Interviewer: The target is the STAS-like domain-containing protein from Desulfovirgula thermocuniculi.

Target sequence: MRLFLGRYGPCLAGRALGREVRERIRETLAGSDRVILDFGGVEVASHGFCDEAFGKLAQEMGFSAFKRAVRFSNCSEDVAAVVRYALRERSRAVEGV

Starting nanobody: QVKLEESGGGLVQAGGSLRLSCAASGRTVSIGAMGWFRQTPGKERELVAAINQDGSRTHYADSVKGRFTISRDNAKSTVYLQMNSLKPEDTAVYYCAARDIIWETIYWGPGTQVTVSS

Here is the predicted structure of the unmutated complex.
């Protein structure tokens, strides 16, 4: 199952949008074993958006389960860097020290 | 999952040239940086060349600078290594590597032998 994030515009920003996308991912995973997040048309993603959409979801699901179920595609290097940072921050919190 | 397959290795005389290719298949849209490593028996695998996702940045080991050129064709999910002015010390198994842009997992090819005779 593929979710096209570019439909929200070229700039993915704000925690409200991040929460909406997290719910779309959760809904998709209720009916499918995996989701592909397509960043085609996305030029910018804010840390707040990425933390709400992906960081918190990965923490909630467990990082191994998230990595198996959620795929990232068509990310620019800049967008990927923000996604990595958000995921890494939540991973450090789970590890505790 | 990403599968890497190298080609273009073989036997070549010193001073000659070879072009290695590495084709990626599977979940190739998640590939960021790609590169080439080489290994001789009894030694650790060493980085030869690397190229970032859009090809705007490259890196080379000092021993190959000016002789080797890395490039990529993202439409074909393929990375290349043009090896010129080959020396006997370039003899090794050459491995293609690709890194997931998010998780940074490194995928490896099975390797291709390059032998440079004096």
């Amino acid at each position: 199952m593929r979710l096209f994030l570019g439909r929200y515009g070229p700039c993915l920003a704000g925690r409200a949008l991040g929460r909406e996308v997290r719910e779309r991912i959760r809904e998709t995973l209720a009916g499918s074993d995996r989701v592909i997040l397509d960043f085609g048309g996305v030029e910018v993603a804010s840390h707040g958006f990425c933390d709400e959409a992906f960081g918190k979801l990965a923490q909630e699901m467990g990082f191994s389960a998230f990595k198996r179920a959620v795929r990232f595609s068509n990310c620019s290097e800049d967008v990927a860097a923000v996604v990595r940072y958000a995921l890494r921050e939540r991973s450090r919190a789970v590890e505790g020290v | 999952q990403v599968k890497l397959e190298e080609s273009g290795g073989g036997l070549v005389q010193a001073g000659g040239s070879l072009r290695l290719s590495c084709a990626a298949s599977g979940r190739t849209v998640s590939i960021g940086a790609m590169g080439w490593f080489r290994q001789t028996p009894g030694k650790e695998r060493e980085l030869v060349a690397a190229i970032n996702q859009d090809g705007s940045r490259t890196h080379y080991a000092d021993s190959v600078k000016g002789r080797f050129t890395i490039s990529r064709d993202n439409a074909k999910s393929t990375v290349y290594l043009q090896m010129n002015s080959l020396k006997p010390e370039d003899t090794a198994v050459y491995y293609c590597a690709a890194r997931d842009i998010i998780w940074e997992t490194i995928y490896w090819g099975p390797g291709t032998q390059v032998t440079v005779s004096s």

Designer: Every structure and binding effect discussed here is computed, and none is measured.

Interviewer: Numbering each chain sequentially, what does I102L+E104D do in the binder's CDR3 loop?

Designer: It ranks far worse than the starting sequence. Binder Ile102 normally rests against the target's Phe72, Ala80 and Val83, while binder Glu104 lies along target Arg84 and forms a salt bridge with Arg88. The variant cannot be placed reliably. Altered branching or a shorter acid could spoil the fit, but the two effects are not separated.

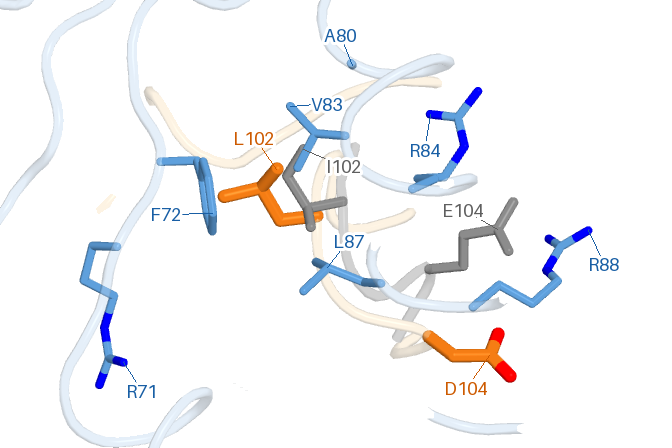
I102L+E104D overlaid on the earlier pose near target Phe72, Val83 and Arg88, with old side chains gray, new ones orange and target residues blue. Only one of the repeated predictions is pictured each time, with dashes for its possible hydrogen bonds; a bond that most other predictions lack is treated as absent in the text.

Interviewer: What about I101E, in the same loop?

Designer: The calculation strongly disfavors it. Binder Ile101 touches target Ala80 and makes a backbone hydrogen bond to target Arg84. With glutamate, no dependable complex emerges, perhaps because a charge is costly against that nonpolar surface.

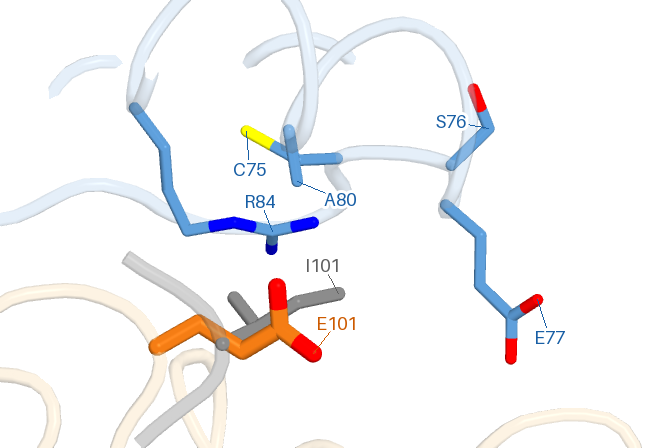
I101E overlaid on the earlier pose, beside target Glu77, Ala80 and Arg84.

Interviewer: How does T28D+I106V, spanning CDR1 and CDR3, fare?

Designer: It ranks better and becomes the parent sequence, on which further substitutions are made. Binder Thr28 has no lasting contact, whereas Asp28 forms a salt bridge with target Arg2 and leans on Ile36 and Arg71. Binder Ser30 gains hydrogen bonds to the backbone of target Phe72, and binder Arg27 trades its closeness to the like-charged target Arg71 for a backbone bond to Ser73. Binder position 106 makes no steady contact either way, so Asp28 is the likelier contributor, though it is not isolated.

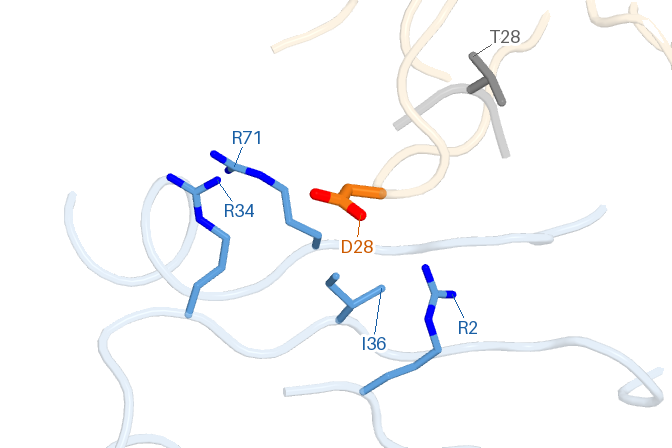
T28D near target Arg2, Arg34, Ile36 and Arg71, with the old binder overlaid on the new pose.

Interviewer: And Q53F+I101T?

Designer: The predicted effect is strongly negative. In CDR2, binder Gln53 hydrogen-bonds to the target backbone at Cys75 and Glu77, while phenylalanine merely rests against Glu77. Binder Thr101 keeps the backbone bond to target Arg84 but loses isoleucine's packing against Glu77 and Ala80. Either loss could matter.

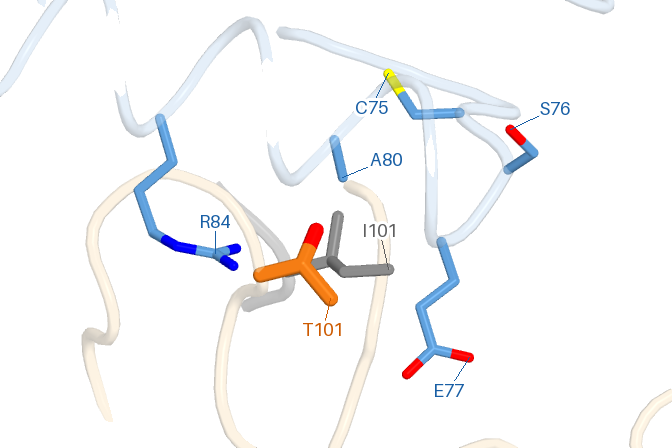
I101T beside target Glu77, Ala80 and Arg84.

Interviewer: What happens with S30L in CDR1?

Designer: It is predicted to be harmful. Binder Ser30 pairs backbone to backbone with target Phe72 and also hydrogen-bonds to the main chain of Phe72, Asn74 and Cys75. Leucine touches this stretch of the target but makes none of those bonds. The exposed backbone apparently suits a small hydroxyl better than a hydrocarbon.

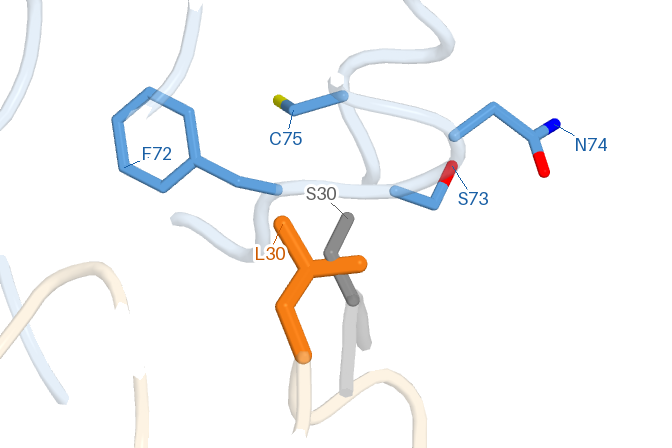
S30L against target Phe72, Ser73, Asn74 and Cys75.

Interviewer: How does S30D+E104W compare with the parent sequence?

Designer: It ranks worse. Binder Asp30 only grazes target Phe72 and Ser73, giving up serine's hydrogen bonds. Binder Trp104 still lies along target Arg84 but cannot replace the salt bridge to Arg88. Both sites lose polar interactions, so neither takes the blame alone.

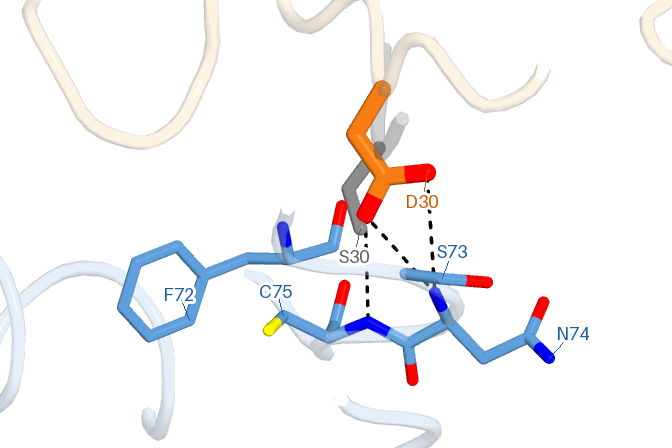
S30D beside the target stretch from Phe72 to Cys75.

Interviewer: What is the prediction for I102Q?

Designer: It is strongly disfavored. Binder Ile102 covers the hydrophobic patch formed by target Phe72, Ala80 and Val83, and the glutamine variant finds no trustworthy placement. An amide there would probably shed water without finding hydrogen-bond partners in return.

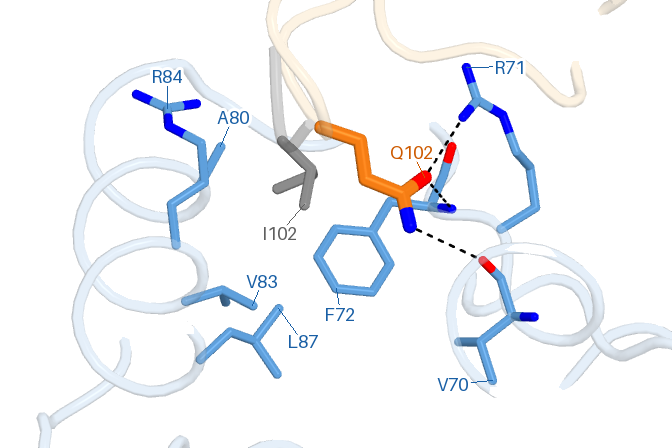
I102Q among target Phe72, Ala80, Val83 and Leu87.

Interviewer: And S30K+I102P?

Designer: That variant ranks far worse. Its position on the target is too uncertain to describe contacts. Lysine may be too long for binder Ser30's niche, and proline may bend CDR3 while removing Ile102's packing, but both explanations are inferences.

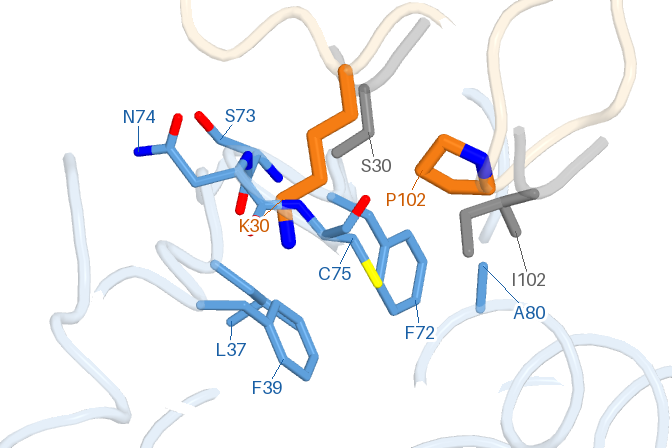
S30K+I102P overlaid on the earlier pose near target Phe72, Asn74, Cys75 and Ala80.

Interviewer: What does I101Y do?

Designer: It is predicted to be harmless, ranking about level, and the parent sequence keeps isoleucine. Binder Tyr101 retains the contacts with target Ala80 and Arg84 and adds hydrogen bonds to the backbone of Asn74 and Cys75. Meanwhile, binder Ser30 loses its bonds to target Phe72, so gains and losses may cancel.

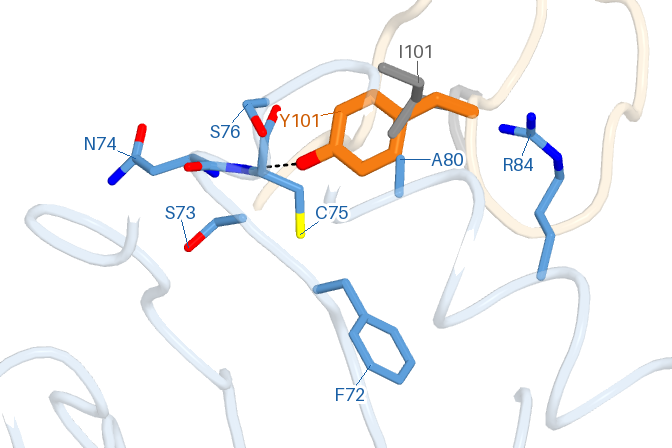
I101Y near target Asn74, Cys75, Ala80 and Arg84.

Interviewer: And I101W?

Designer: The predicted effect is large and negative. No reliable complex shows what replaces isoleucine's packing on target Glu77 and Ala80. Since tyrosine is accommodated, the trouble is probably the width of tryptophan's fused rings, or its lack of tyrosine's hydroxyl.

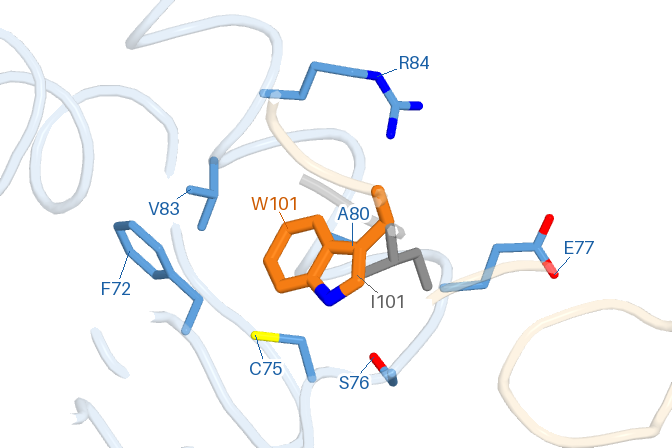
I101W near target Cys75, Glu77, Ala80 and Arg84.

Interviewer: How does S30L+I102L come out?

Designer: The calculation disfavors it heavily, and its binding geometry is unresolved. S30L alone removes hydrogen bonds to the target backbone, yet costs less and still gives a defined complex. That suggests binder Leu102 adds damage, perhaps because the patch around target Val83 prefers isoleucine's shape, although I102L never appears alone.

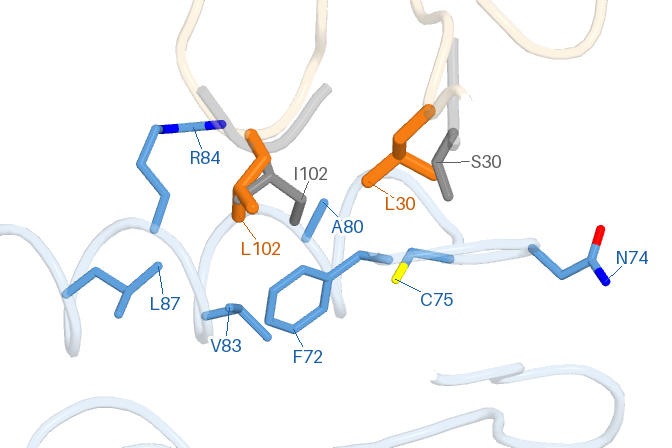
S30L+I102L with target Phe72, Cys75, Ala80 and Val83.

Interviewer: What about Q53D in CDR2?

Designer: It ranks worse. Binder Gln53 reaches the backbone of both target Cys75 and Glu77, while aspartate keeps only the bond to Glu77. Its shorter reach and inability to donate a side-chain hydrogen bond may explain this, as may a negative charge near that target glutamate.

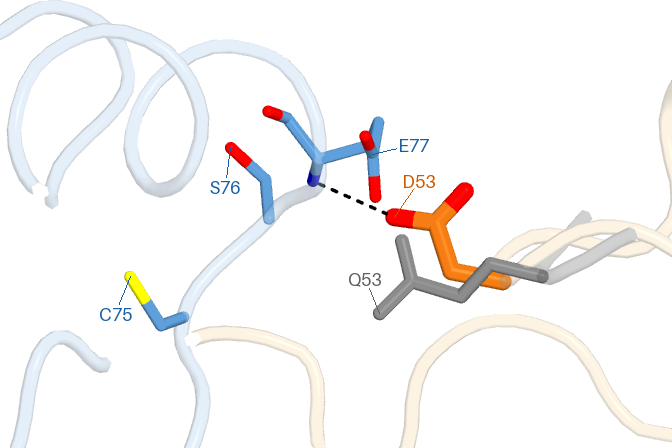
Q53D beside target Cys75, Ser76 and Glu77.

Interviewer: What is the effect of D100E in CDR3?

Designer: It is predicted to be helpful and joins the parent sequence. Neither acid at binder position 100 touches the target consistently, and binder Arg27 even loses its backbone bond to target Ser73. The contacts do not explain this gain.

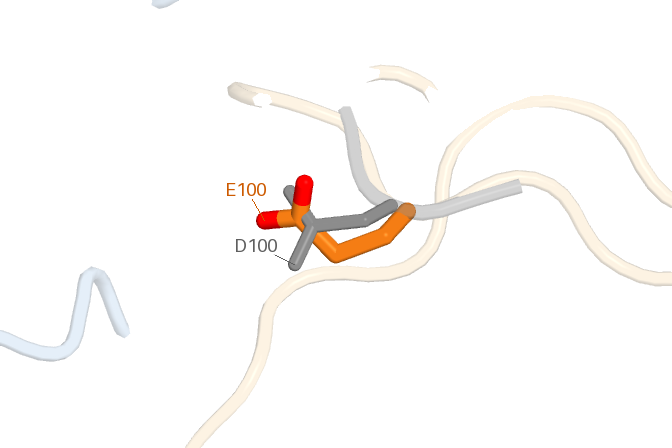
D100E, with no target residue close enough to be drawn.

Interviewer: And I101L?

Designer: The calculation favors it, so it is carried forward too. Like isoleucine, binder Leu101 sits against target Glu77 and Ala80 and keeps the backbone bond to Arg84, though it no longer touches Cys75. Binder Arg27 gains backbone hydrogen bonds to target Arg2 and Ser73, and binder Asp28 gains packing against target Arg71. Leucine's shape may let CDR1 settle more snugly.

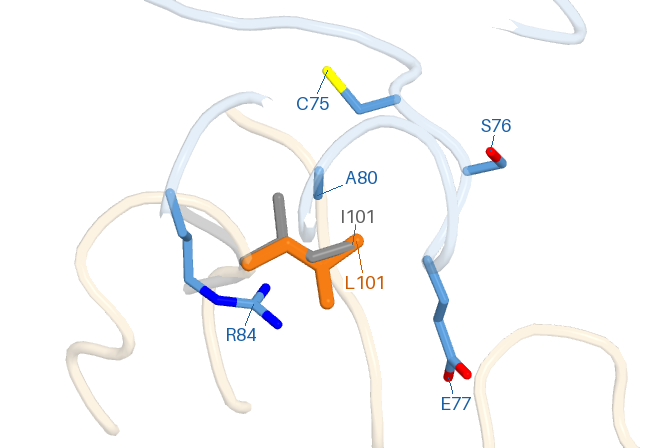
I101L beside target Cys75, Glu77, Ala80 and Arg84.

Interviewer: How does S30Y fare?

Designer: It ranks far worse. Binder Tyr30 simply leans on target Ser73, and serine's hydrogen bonds vanish. Nearby, binder Arg27 loses its backbone bonds and binder Asp28 its salt bridge to target Arg71. The ring seems to displace CDR1, and new CDR2 contacts with target Glu77 do not make up for it.

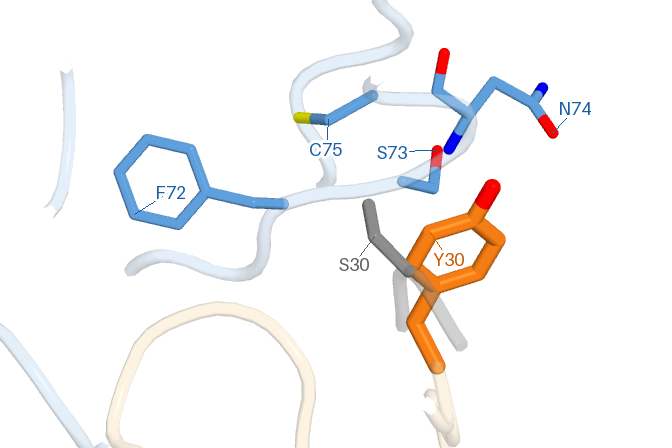
S30Y beside target Phe72, Ser73, Asn74 and Cys75.

Interviewer: What about S30L+N52R?

Designer: It is predicted to be very harmful. Binder Asn52 hardly reaches target Glu77, whereas Arg52 forms a salt bridge with it. However, binder Leu30 again forfeits serine's hydrogen bonds, and binder Asp54 comes close to the like-charged target Glu77. The new bridge does not rescue the variant, and arginine's own effect remains unknown.

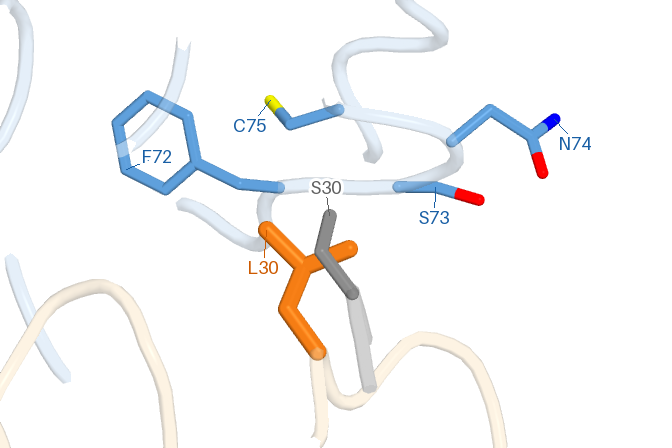
S30L near the target stretch from Phe72 to Cys75.

Interviewer: And Q53S+L101I?

Designer: This pair is strongly disfavored. Binder Ser53 only brushes target Glu77, losing glutamine's hydrogen bonds and its packing against Ser76 and Glu77. Binder Ile101 makes the same contacts as leucine, but binder Asp28 loses its salt bridge to target Arg71. Undoing I101L probably costs something, and shortening residue 53 plausibly adds to that.

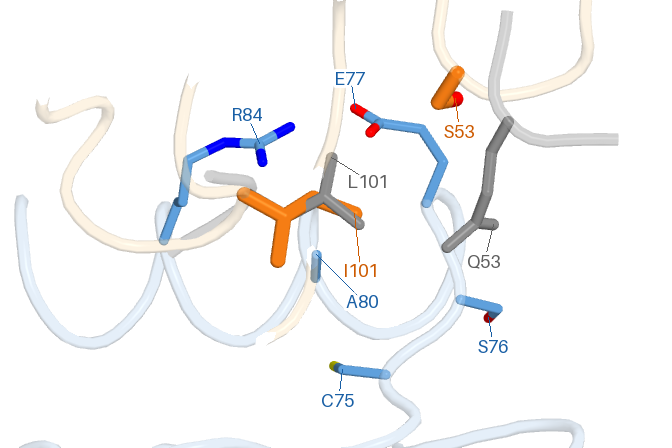
Q53S+L101I near target Cys75, Ser76, Glu77 and Ala80.

Interviewer: What does L101Y give?

Designer: The predicted effect is negative. Binder Tyr101 again bonds to the backbone of target Asn74 and Cys75, but gives up leucine's packing on Glu77. Binder Arg27 also loses its backbone bonds to target Arg2 and Ser73. The result fits the earlier comparisons, in which tyrosine matches isoleucine and leucine outranks it.

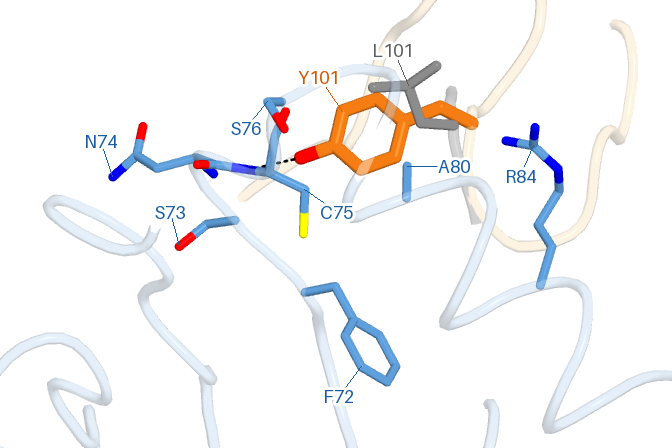
L101Y near target Asn74, Cys75, Ala80 and Arg84.

Interviewer: How about D28E in CDR1?

Designer: The predicted effect is neutral, and the parent sequence keeps aspartate. Either acid forms salt bridges with target Arg34 and Arg71 and rests against Ile36 and Arg71. Glutamate adds packing on Arg34 without evident benefit, so these flexible arginines seem to accept either length.

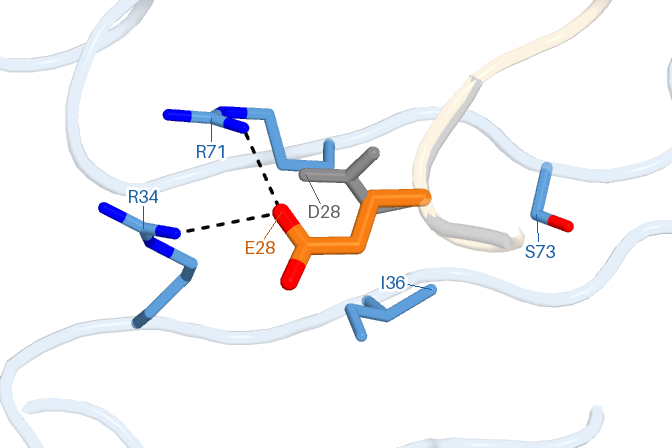
D28E among target Arg34, Ile36 and Arg71.

Interviewer: Which design ranks best overall?

Designer: The one carrying T28D+D100E+I101L+I106V, which ranks far better than the start and has a confidently predicted interface.

Its sequence is: QVKLEESGGGLVQAGGSLRLSCAASGRDVSIGAMGWFRQTPGKERELVAAINQDGSRTHYADSVKGRFTISRDNAKSTVYLQMNSLKPEDTAVYYCAARELIWETVYWGPGTQVTVSS

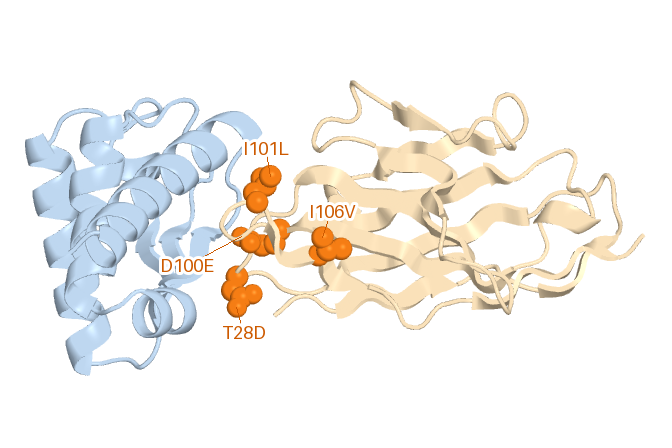
The whole final complex, with the target pale blue, the binder pale orange and the side chains that differ from the start as orange spheres.

Interviewer: What does this target want from a binder?

Designer: The predictions favor a closely fitted hydrophobic center in CDR3. That means isoleucine at binder position 102, against target Phe72, Ala80 and Val83, and leucine at binder position 101, against target Glu77 and Ala80. Binder Trp103 covers target Phe66, Lys67 and Leu87, although no variant tests it.

Beside that center, they favor polar side chains that bond to the target's backbone: a small serine at binder position 30 for target Phe72, Asn74 and Cys75, and a longer glutamine at binder position 53 for target Cys75 and Glu77. Acids meet the target's arginines, with either aspartate or glutamate at binder position 28 facing Arg34 and Arg71. Binder Glu104 faces target Arg84 and Arg88, though it is never changed alone.

The calculation argues against bulk at binder position 30, a shorter residue at 53, glutamate or tryptophan at 101, and replacing Ile102. A new contact is a poor trade in these predictions when it costs the hydrogen bonds between CDR1 and the target's backbone.